The target is a YlmC/YmxH family sporulation protein from Lachnospiraceae: MWMMNMRLNDFQGKEVINACDGKKLGYIVDFVFDEKCGQIEAIIIPKTSKFCNFFCDGSEYIIPYKCICKIGPDVILVEMHEKK

The starting design is a 93-residue minibinder: PPLEPIALSEEEMVEFLGEMAPGVSEAELRRILAEARRELRRLRRRKRRAGEPGVRMSEFRRILRRAAAPYVGEPPPYESSFLANMYYSLPRN

Here is the predicted structure of the unmutated complex.
């Protein structure tokens, strides 16, 4: 119970914010993991937030775990640099 | 790395399956996990060919449920577990 539940539970219910620009990315709905070693590799956040007005076509932020800087009590900070 | 890495060990997966399928022997749980791992490997290969990210936890959960289904008959105990709280407390059963 506590092994798997407790370690991933710290991510539930917290808003993810990009520390690079202050943008609110939303809430985690899923994870990417490596089946071979069991490691969590990324978090998945839907782009269909209220401010996207549903025209974000259902795409997702897939944020590598290494980009997570801090898990606070209400907020998860990530460092995600814009790509061109 | 700035945060402690999170890795799901095989032992944790067997424990979770045991909560989903009470009364199933540990040897049978390992067989279920082995079958699920074969299916996950196939899924990972398909995702690589399609250029998609890796396997999602939700996909892993579905594969585990499918592999365990012949042994449980119904899926009751995991609703009270972390996976139910993480995945099913989001808007799904």
């Amino acid at each position: 119970m506590w092994m798997m539940n407790m370690r991933l539970n710290d991510f539930q219910g917290k808003e993810v914010i990009n520390a690079c620009d202050g943008k609110k990315l939303g809430y985690i709905v899923d994870f990417v993991f490596d089946e071979k070693c069991g490691q969590i590799e990324a978090i998945i956040i839907p782009k269909t937030s209220k401010f996207c007005n549903f025209f974000c076509d259902g795409s997702e932020y897939i944020i590598p775990y290494k980009c997570i800087c801090k898990i606070g009590p209400d907020v998860i900070l990530v460092e995600m640099h814009e790509k061109k | 790395p700035p945060l402690e890495p999170i890795a799901l060990s095989e032992e944790e997966m067997v424990e979770f399956l045991g909560e989903m399928a009470p009364g199933v022997s540990e040897a049978e749980l390992r067989r279920i996990l082995a079958e699920a791992r074969r299916e996950l490997r196939r899924l990972r290969r398909r995702k690589r060919r399609a250029g998609e990210p890796g396997v999602r936890m939700s996909e892993f959960r579905r594969i585990l449920r499918r592999a365990a289904a012949p042994y449980v008959g119904e899926p009751p105990p995991y609703e009270s577990s972390f996976l139910a709280n993480m995945y099913y407390s989001l808007p799904r059963n």

The site combines helices, strands and loops. The binder's opening loop lies against target Leu8, Phe11, Ile40 and Tyr65, and its second helix meets the acidic target residues Asp34 and Glu35. Binder Val55 and Met57, around the start of helix 3, form backbone hydrogen bonds with the target strand at Phe33 and Phe31.

All structures and binding effects here are computed, and none has been tested experimentally. Each mutant edits the reference, the best binder so far, and is compared with it.

## Mutant 1

Prediction: L40R, R44Y and V55Y together greatly weaken binding. Binder Tyr44 cannot keep arginine's salt bridge to target Asp34, and binder Arg40 only grazes target Glu35. The new Tyr55 reaches more target surface, but the binder shifts and loses hydrophobic packing elsewhere.

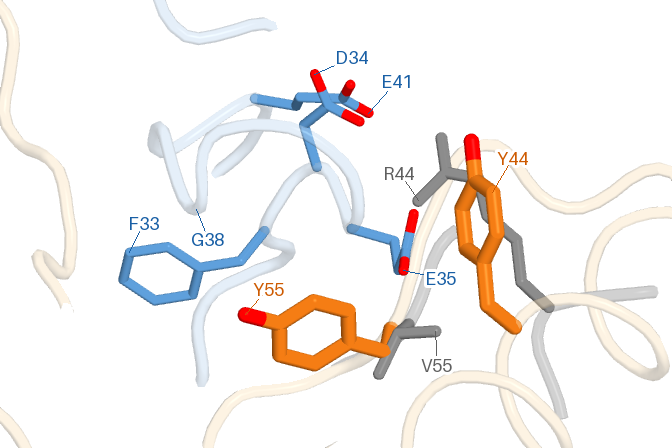
V55Y and R44Y, with old side chains gray, new ones orange, and target residues including Phe33, Asp34 and Glu35 blue. Dashes in these pictures mark polar contacts in a single prediction; the text goes by what most predictions agree on, which may be fewer bonds.

## Mutant 2

There is reason to expect that L3M with S58K makes binding weaker. Binder Leu3 rests on target Tyr65, Ile68 and Ile71, whereas methionine retains only Ile68. Binder Lys58, despite its complementary charge, loses serine's side-chain hydrogen bond to target Asp30 without forming a salt bridge.

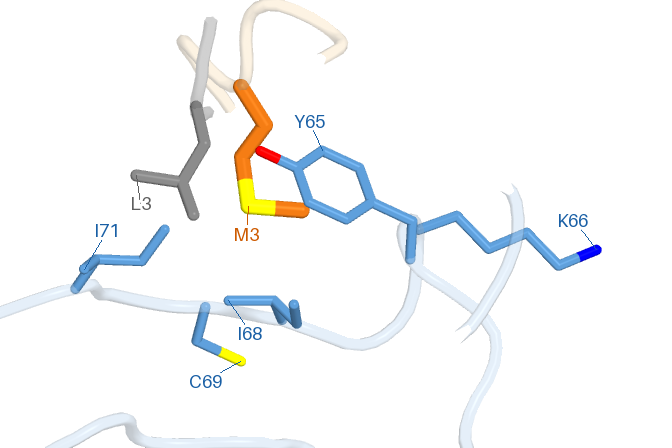
L3M beside target Tyr65, Ile68 and Ile71.

## Mutant 3

A67L and S81G leave the predicted hold tighter, and this mutant becomes the reference. Neither position, in helix 3 and a later loop respectively, steadily touches the target. The binder shifts, and its Arg44 trades a salt bridge with target Asp34 for one with Glu35. The contacts do not explain the gain.

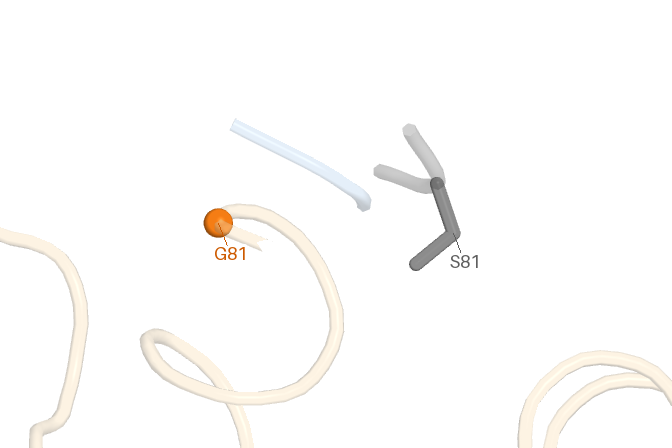
S81G, with the old binder laid onto the new pose and no target residue close enough to draw.

## Mutant 4

Prediction: A7P, F16L and A34R greatly weaken binding. Binder Pro7 touches target Cys37 where alanine touched Gln39, and neighboring binder Ile6 loses its backbone bond to target Ile40. Proline's constrained backbone may distort the loop, though the other edits could act indirectly.

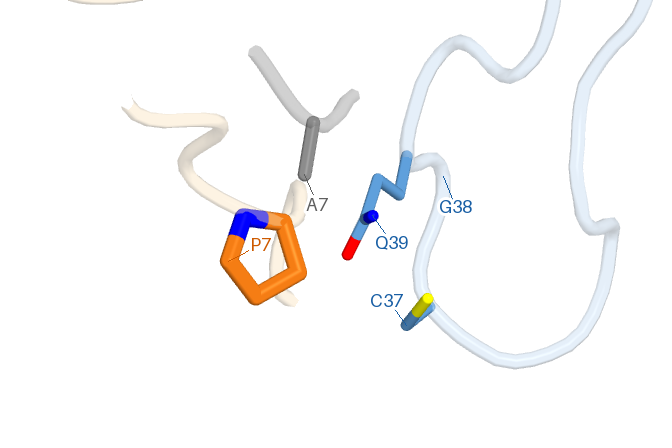
A7P beside target Cys37, Gly38 and Gln39.

## Mutant 5

L8A with F82H can be expected to make binding weaker. Binder Leu8 bonds through its backbone to target Gly38, which alanine merely brushes, so the larger side chain may help seat the loop. Binder position 82 has no steady contact either way.

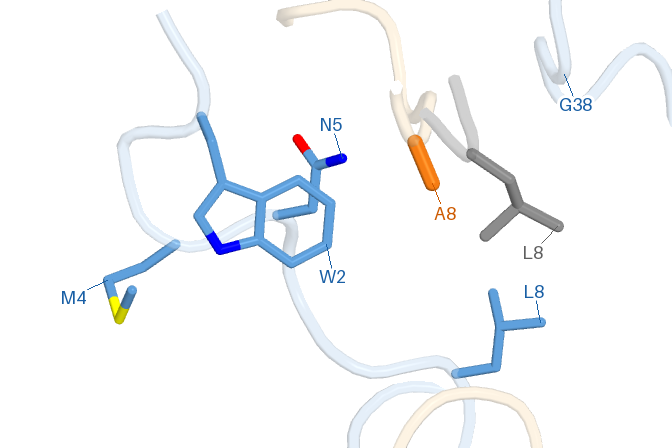
L8A near target Asn5, Leu8 and Gly38.

## Mutant 6

F60L and F82E leave the modeled hold looser. Binder Leu60 still meets target Phe33, but the pose moves and binder Met57 loses that ring. The new Glu82 makes no lasting target contact, and either edit could be responsible.

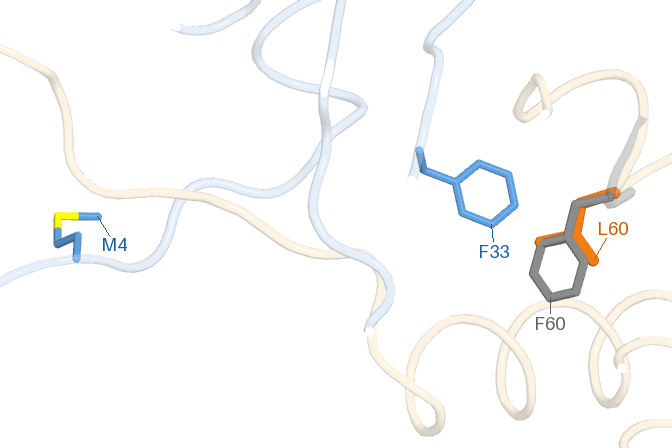
F60L beside target Met4 and Phe33.

## Mutant 7

Prediction: M13Q, R37Q and R56E greatly weaken binding, with no reliable pose. In the reference, binder Met13 and Arg37 only skim the target, while binder Arg56 forms a salt bridge with target Glu60 and rests on Asp30 and Ile44. Glutamate would plausibly be repelled by this acidic patch.

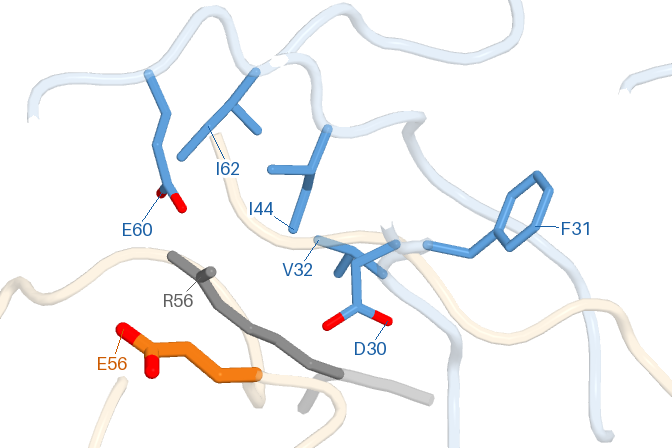
R56E laid onto the earlier pose, near target Asp30, Ile44 and Glu60.

## Mutant 8

There is reason to expect that L8F, L40H and V55I make binding much weaker. Binder Phe8 gains packing around target Leu8 and Ile40, and binder His40 hydrogen-bonds to target Glu35. Binder Ile55, however, stops packing against target Phe33. Added contacts need not mean a better fit, and the size of the loss is unexplained.

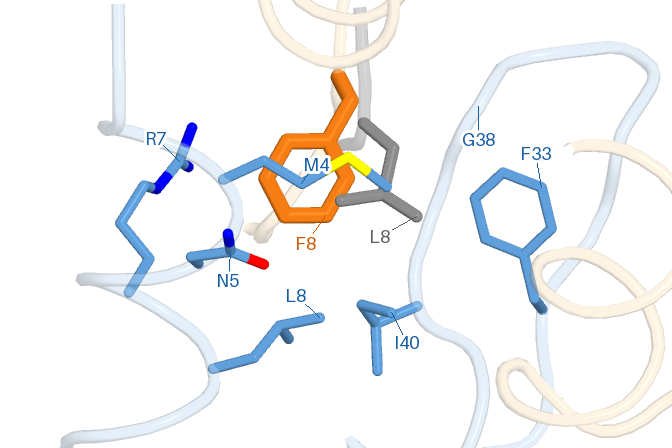
L8F among target Met4, Arg7, Leu8 and Ile40.

## Mutant 9

E12L and L40M leave the predicted hold looser. Binder position 12 gives up a faint contact with target Asn5, while binder Met40 meets target Glu35 as leucine does. A shift takes binder Val55's side chain off target Phe33, which may contribute.

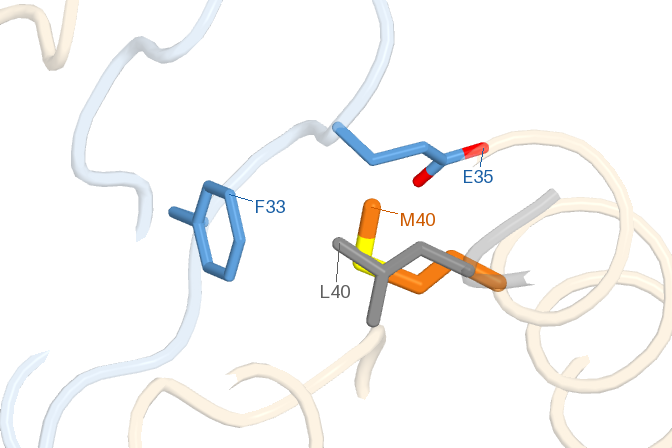
L40M beside target Phe33 and Glu35.

## Mutant 10

Prediction: L40N with M57F weakens binding. Binder Asn40 adds a hydrogen bond to target Glu35, and binder Phe57 adds packing against target Phe31. Meanwhile binder Arg44 and Arg56 lose packing on target Glu35 and Asp30 respectively, perhaps outweighing those gains.

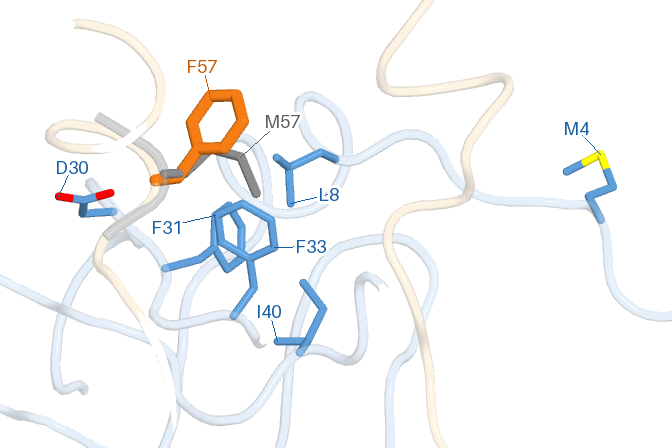
M57F beside target Asp30, Phe31 and Phe33.

## Mutant 11

F60L, R61A and N93L are expected to leave binding about the same, so the reference stands. Binder Leu60 preserves the contact with target Phe33, suggesting that an aromatic ring is dispensable here. Binder Ala61 loses only a glancing touch on target Trp2, and binder position 93 has no steady partner.

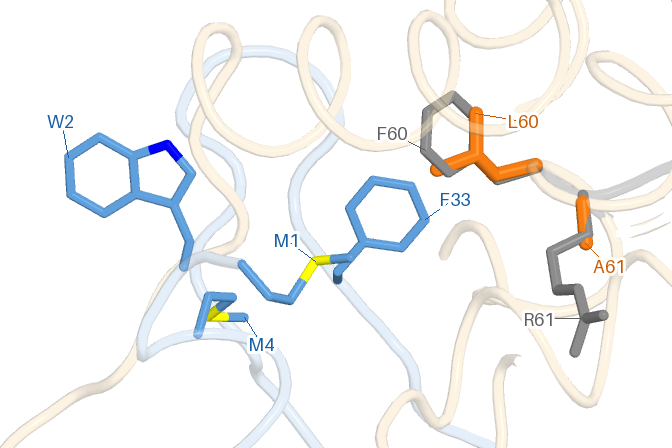
F60L and R61A near target Trp2, Met4 and Phe33.

## Mutant 12

I6F, L40H and R56N leave the predicted hold far looser, with no dependable pose. Binder Ile6 normally nestles among target Leu8, Phe11, Ile40 and Tyr65, where phenylalanine may be too bulky. Binder Asn56 also lacks the charge needed to pair with target Glu60.

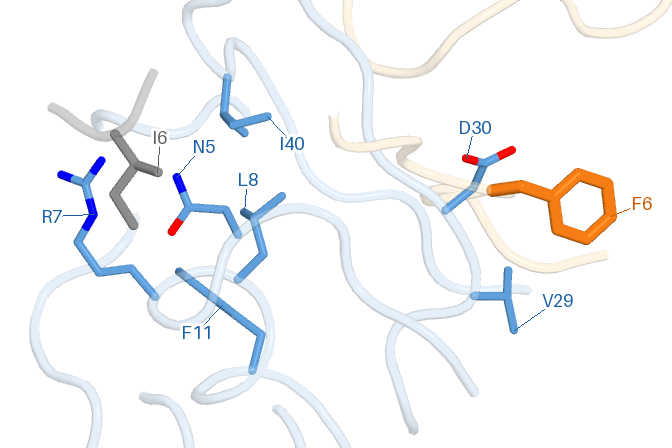
I6F laid onto the earlier pose, near target Leu8, Phe11 and Ile40.

## Mutant 13

Prediction: A7T, F60L and N93V leave binding roughly as is, and are not kept. Binder Thr7 retains target Gln39 and adds Gly38, while binder Val93 makes no steady contact. Binder Leu60 again covers target Phe33, which points suspicion toward F82E in mutant 6.

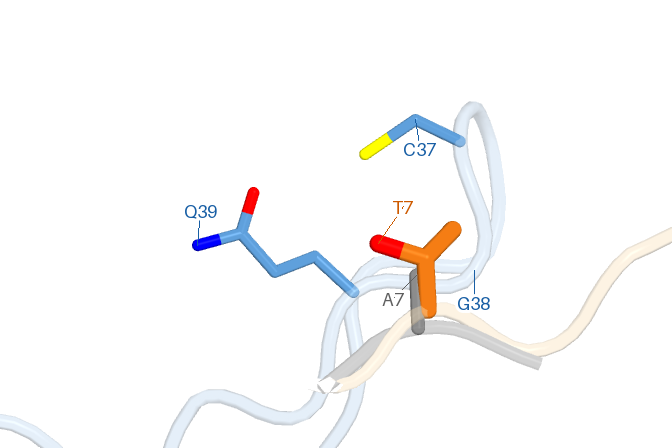
A7T beside target Cys37, Gly38 and Gln39.

## Mutant 14

There is reason to expect that G54Y with V55Y makes binding weaker. Binder Tyr54 gains target Val32 and Ile62, but binder Pro53 loses the latter. The new Tyr55 keeps its backbone bond while its side chain leaves target Phe33 for Glu35. These large rings may crowd the loop.

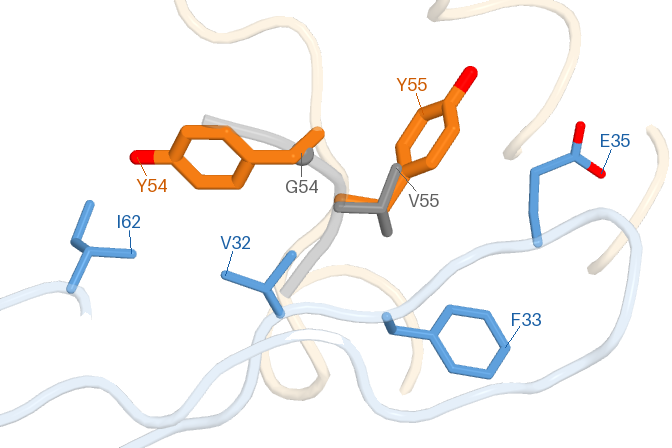
G54Y and V55Y near target Val32, Phe33, Glu35 and Ile62.

## Mutant 15

E4M, R44N and F60I leave the modeled hold far looser. Binder Met4 gains target Met3 and Met4, and binder Ile60 keeps target Phe33, but the new, neutral Asn44 loses the salt bridge to target Glu35. Binder Ile6 and Val55 also shed packing as the pose shifts, so the cause may be shared.

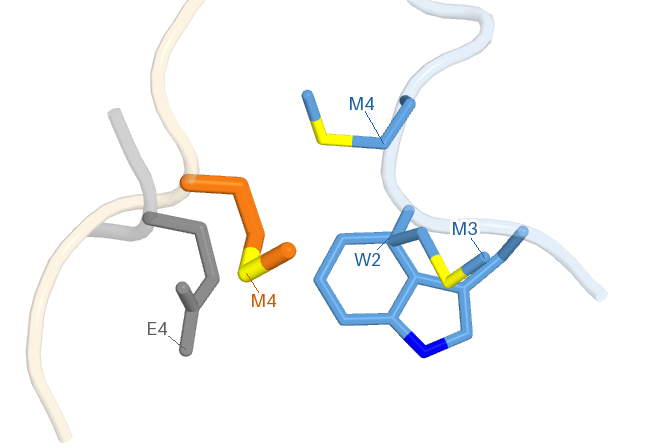
E4M beside target Trp2, Met3 and Met4.

## Mutant 16

Prediction: E4R, R44P and S58N greatly weaken binding. Binder Arg4 keeps the backbone bond to target Tyr65, and binder Asn58 adds a hydrogen bond to target Val29's backbone. Binder Pro44 loses target Glu35 altogether and, lacking a backbone NH, may disturb helix 2.

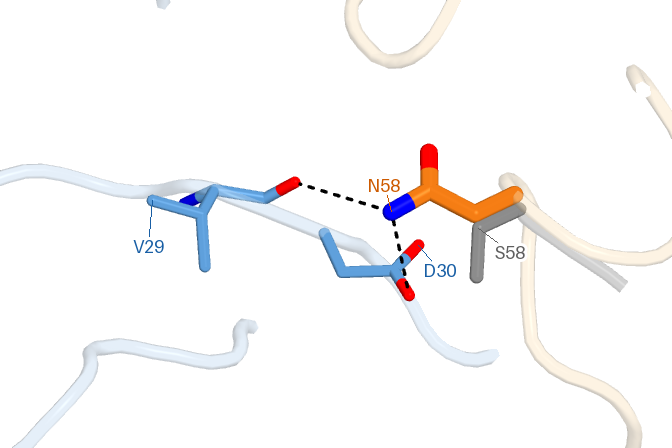
S58N beside target Val29 and Asp30.

## Mutant 17

V55Y, R56F and F60M can be expected to make binding much weaker, and no trustworthy pose emerges. The edits replace binder side chains resting on target Phe33 and remove the charge facing target Glu60. Each mutant lacking binder Arg56 has lost a reliable pose, implicating that residue, although it is never edited alone.

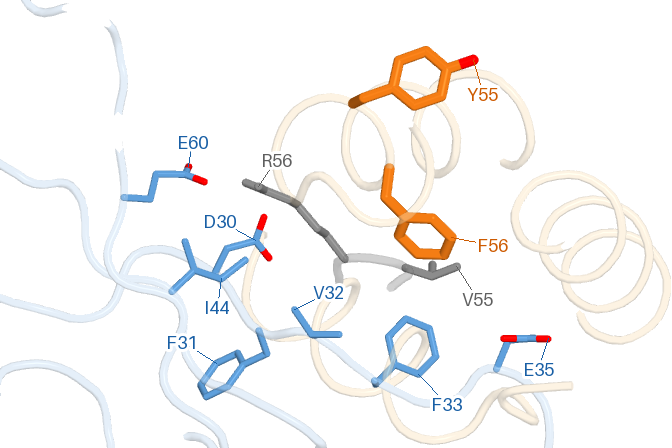
R56F and V55Y laid onto the earlier pose, near target Phe33, Ile44 and Glu60.

## Mutant 18

F16Y, M57I and L64M leave the predicted hold tighter, making this the new reference. Binder Ile57 keeps methionine's backbone bond to target Phe31, loses the one to Asp30, and packs against Phe31 as well as Phe33. Binder Tyr16 grazes target Met4, and binder Met64 has no steady contact. Phenylalanine reaches the same rings in mutant 10, so isoleucine's compact shape may matter, but no edit can be credited alone.

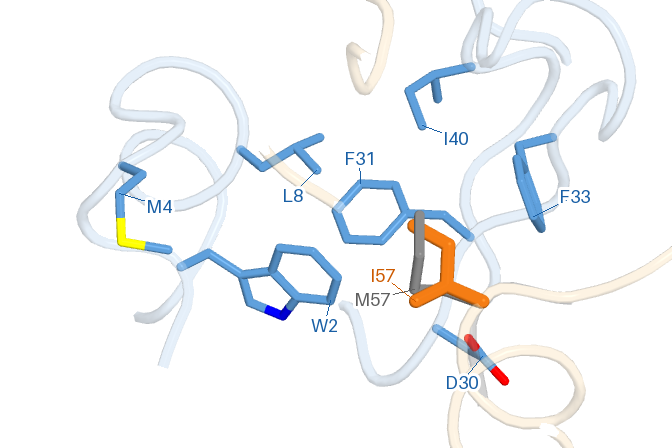
M57I beside target Asp30, Phe31 and Phe33.

## Mutant 19

Prediction: E4L, R41K and R44K weaken binding. Binder Leu4 retains the backbone bond to target Tyr65. Binder Lys44 forms salt bridges with target Asp34 and Glu35, yet neither lysine packs against Glu35 as the arginines do. Arginine's broad, flat end may offer something beyond charge.

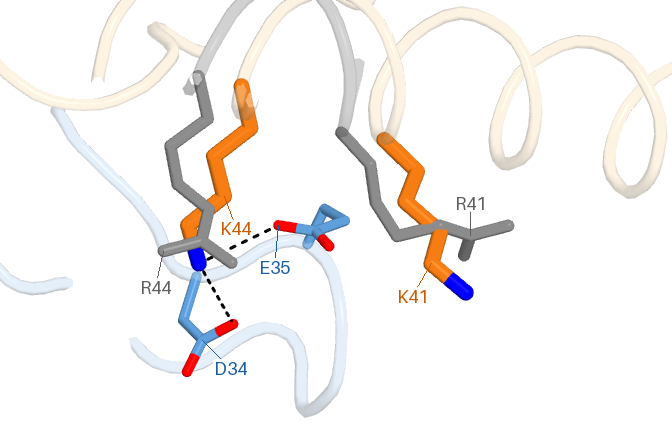
R44K and R41K beside target Asp34 and Glu35.

## The final design and its lessons

The best design overall is mutant 18: PPLEPIALSEEEMVEYLGEMAPGVSEAELRRILAEARRELRRLRRRKRRAGEPGVRISEFRRIMRRLAAPYVGEPPPYESGFLANMYYSLPRN

It carries F16Y, M57I, L64M, A67L and S81G, and is predicted to bind far better than the start, with a confidently modeled interface.

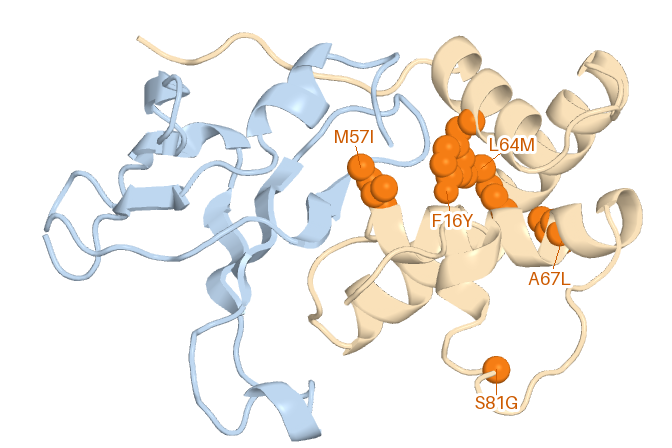
The final complex, with the target pale blue, the binder pale orange, and side chains that differ from the start as orange spheres.

Because edits come in groups, single-position preferences are inferences. The predictions favor aliphatic side chains in the binder's opening loop: Leu3 against target Tyr65, Ile68 and Ile71, and Ile6 against target Phe11 and Ile40. They also favor keeping the backbone bonds from binder Ile6, Leu8, Val55 and Ile57 to target Ile40, Gly38, Phe33 and Phe31, respectively. Target Phe33 appears to suit compact hydrophobic residues at binder positions 55 and 57, with phenylalanine or leucine at 60.

At the acidic patches, the predictions favor binder Arg56 facing target Glu60, binder Ser58 bonding to target Asp30, and binder Leu40, Arg41 and Arg44 against target Glu35. They argue against replacing those arginines, putting proline at binder positions 7 or 44, or placing large rings at 6, 8, 54 or 55, even when new contacts appear.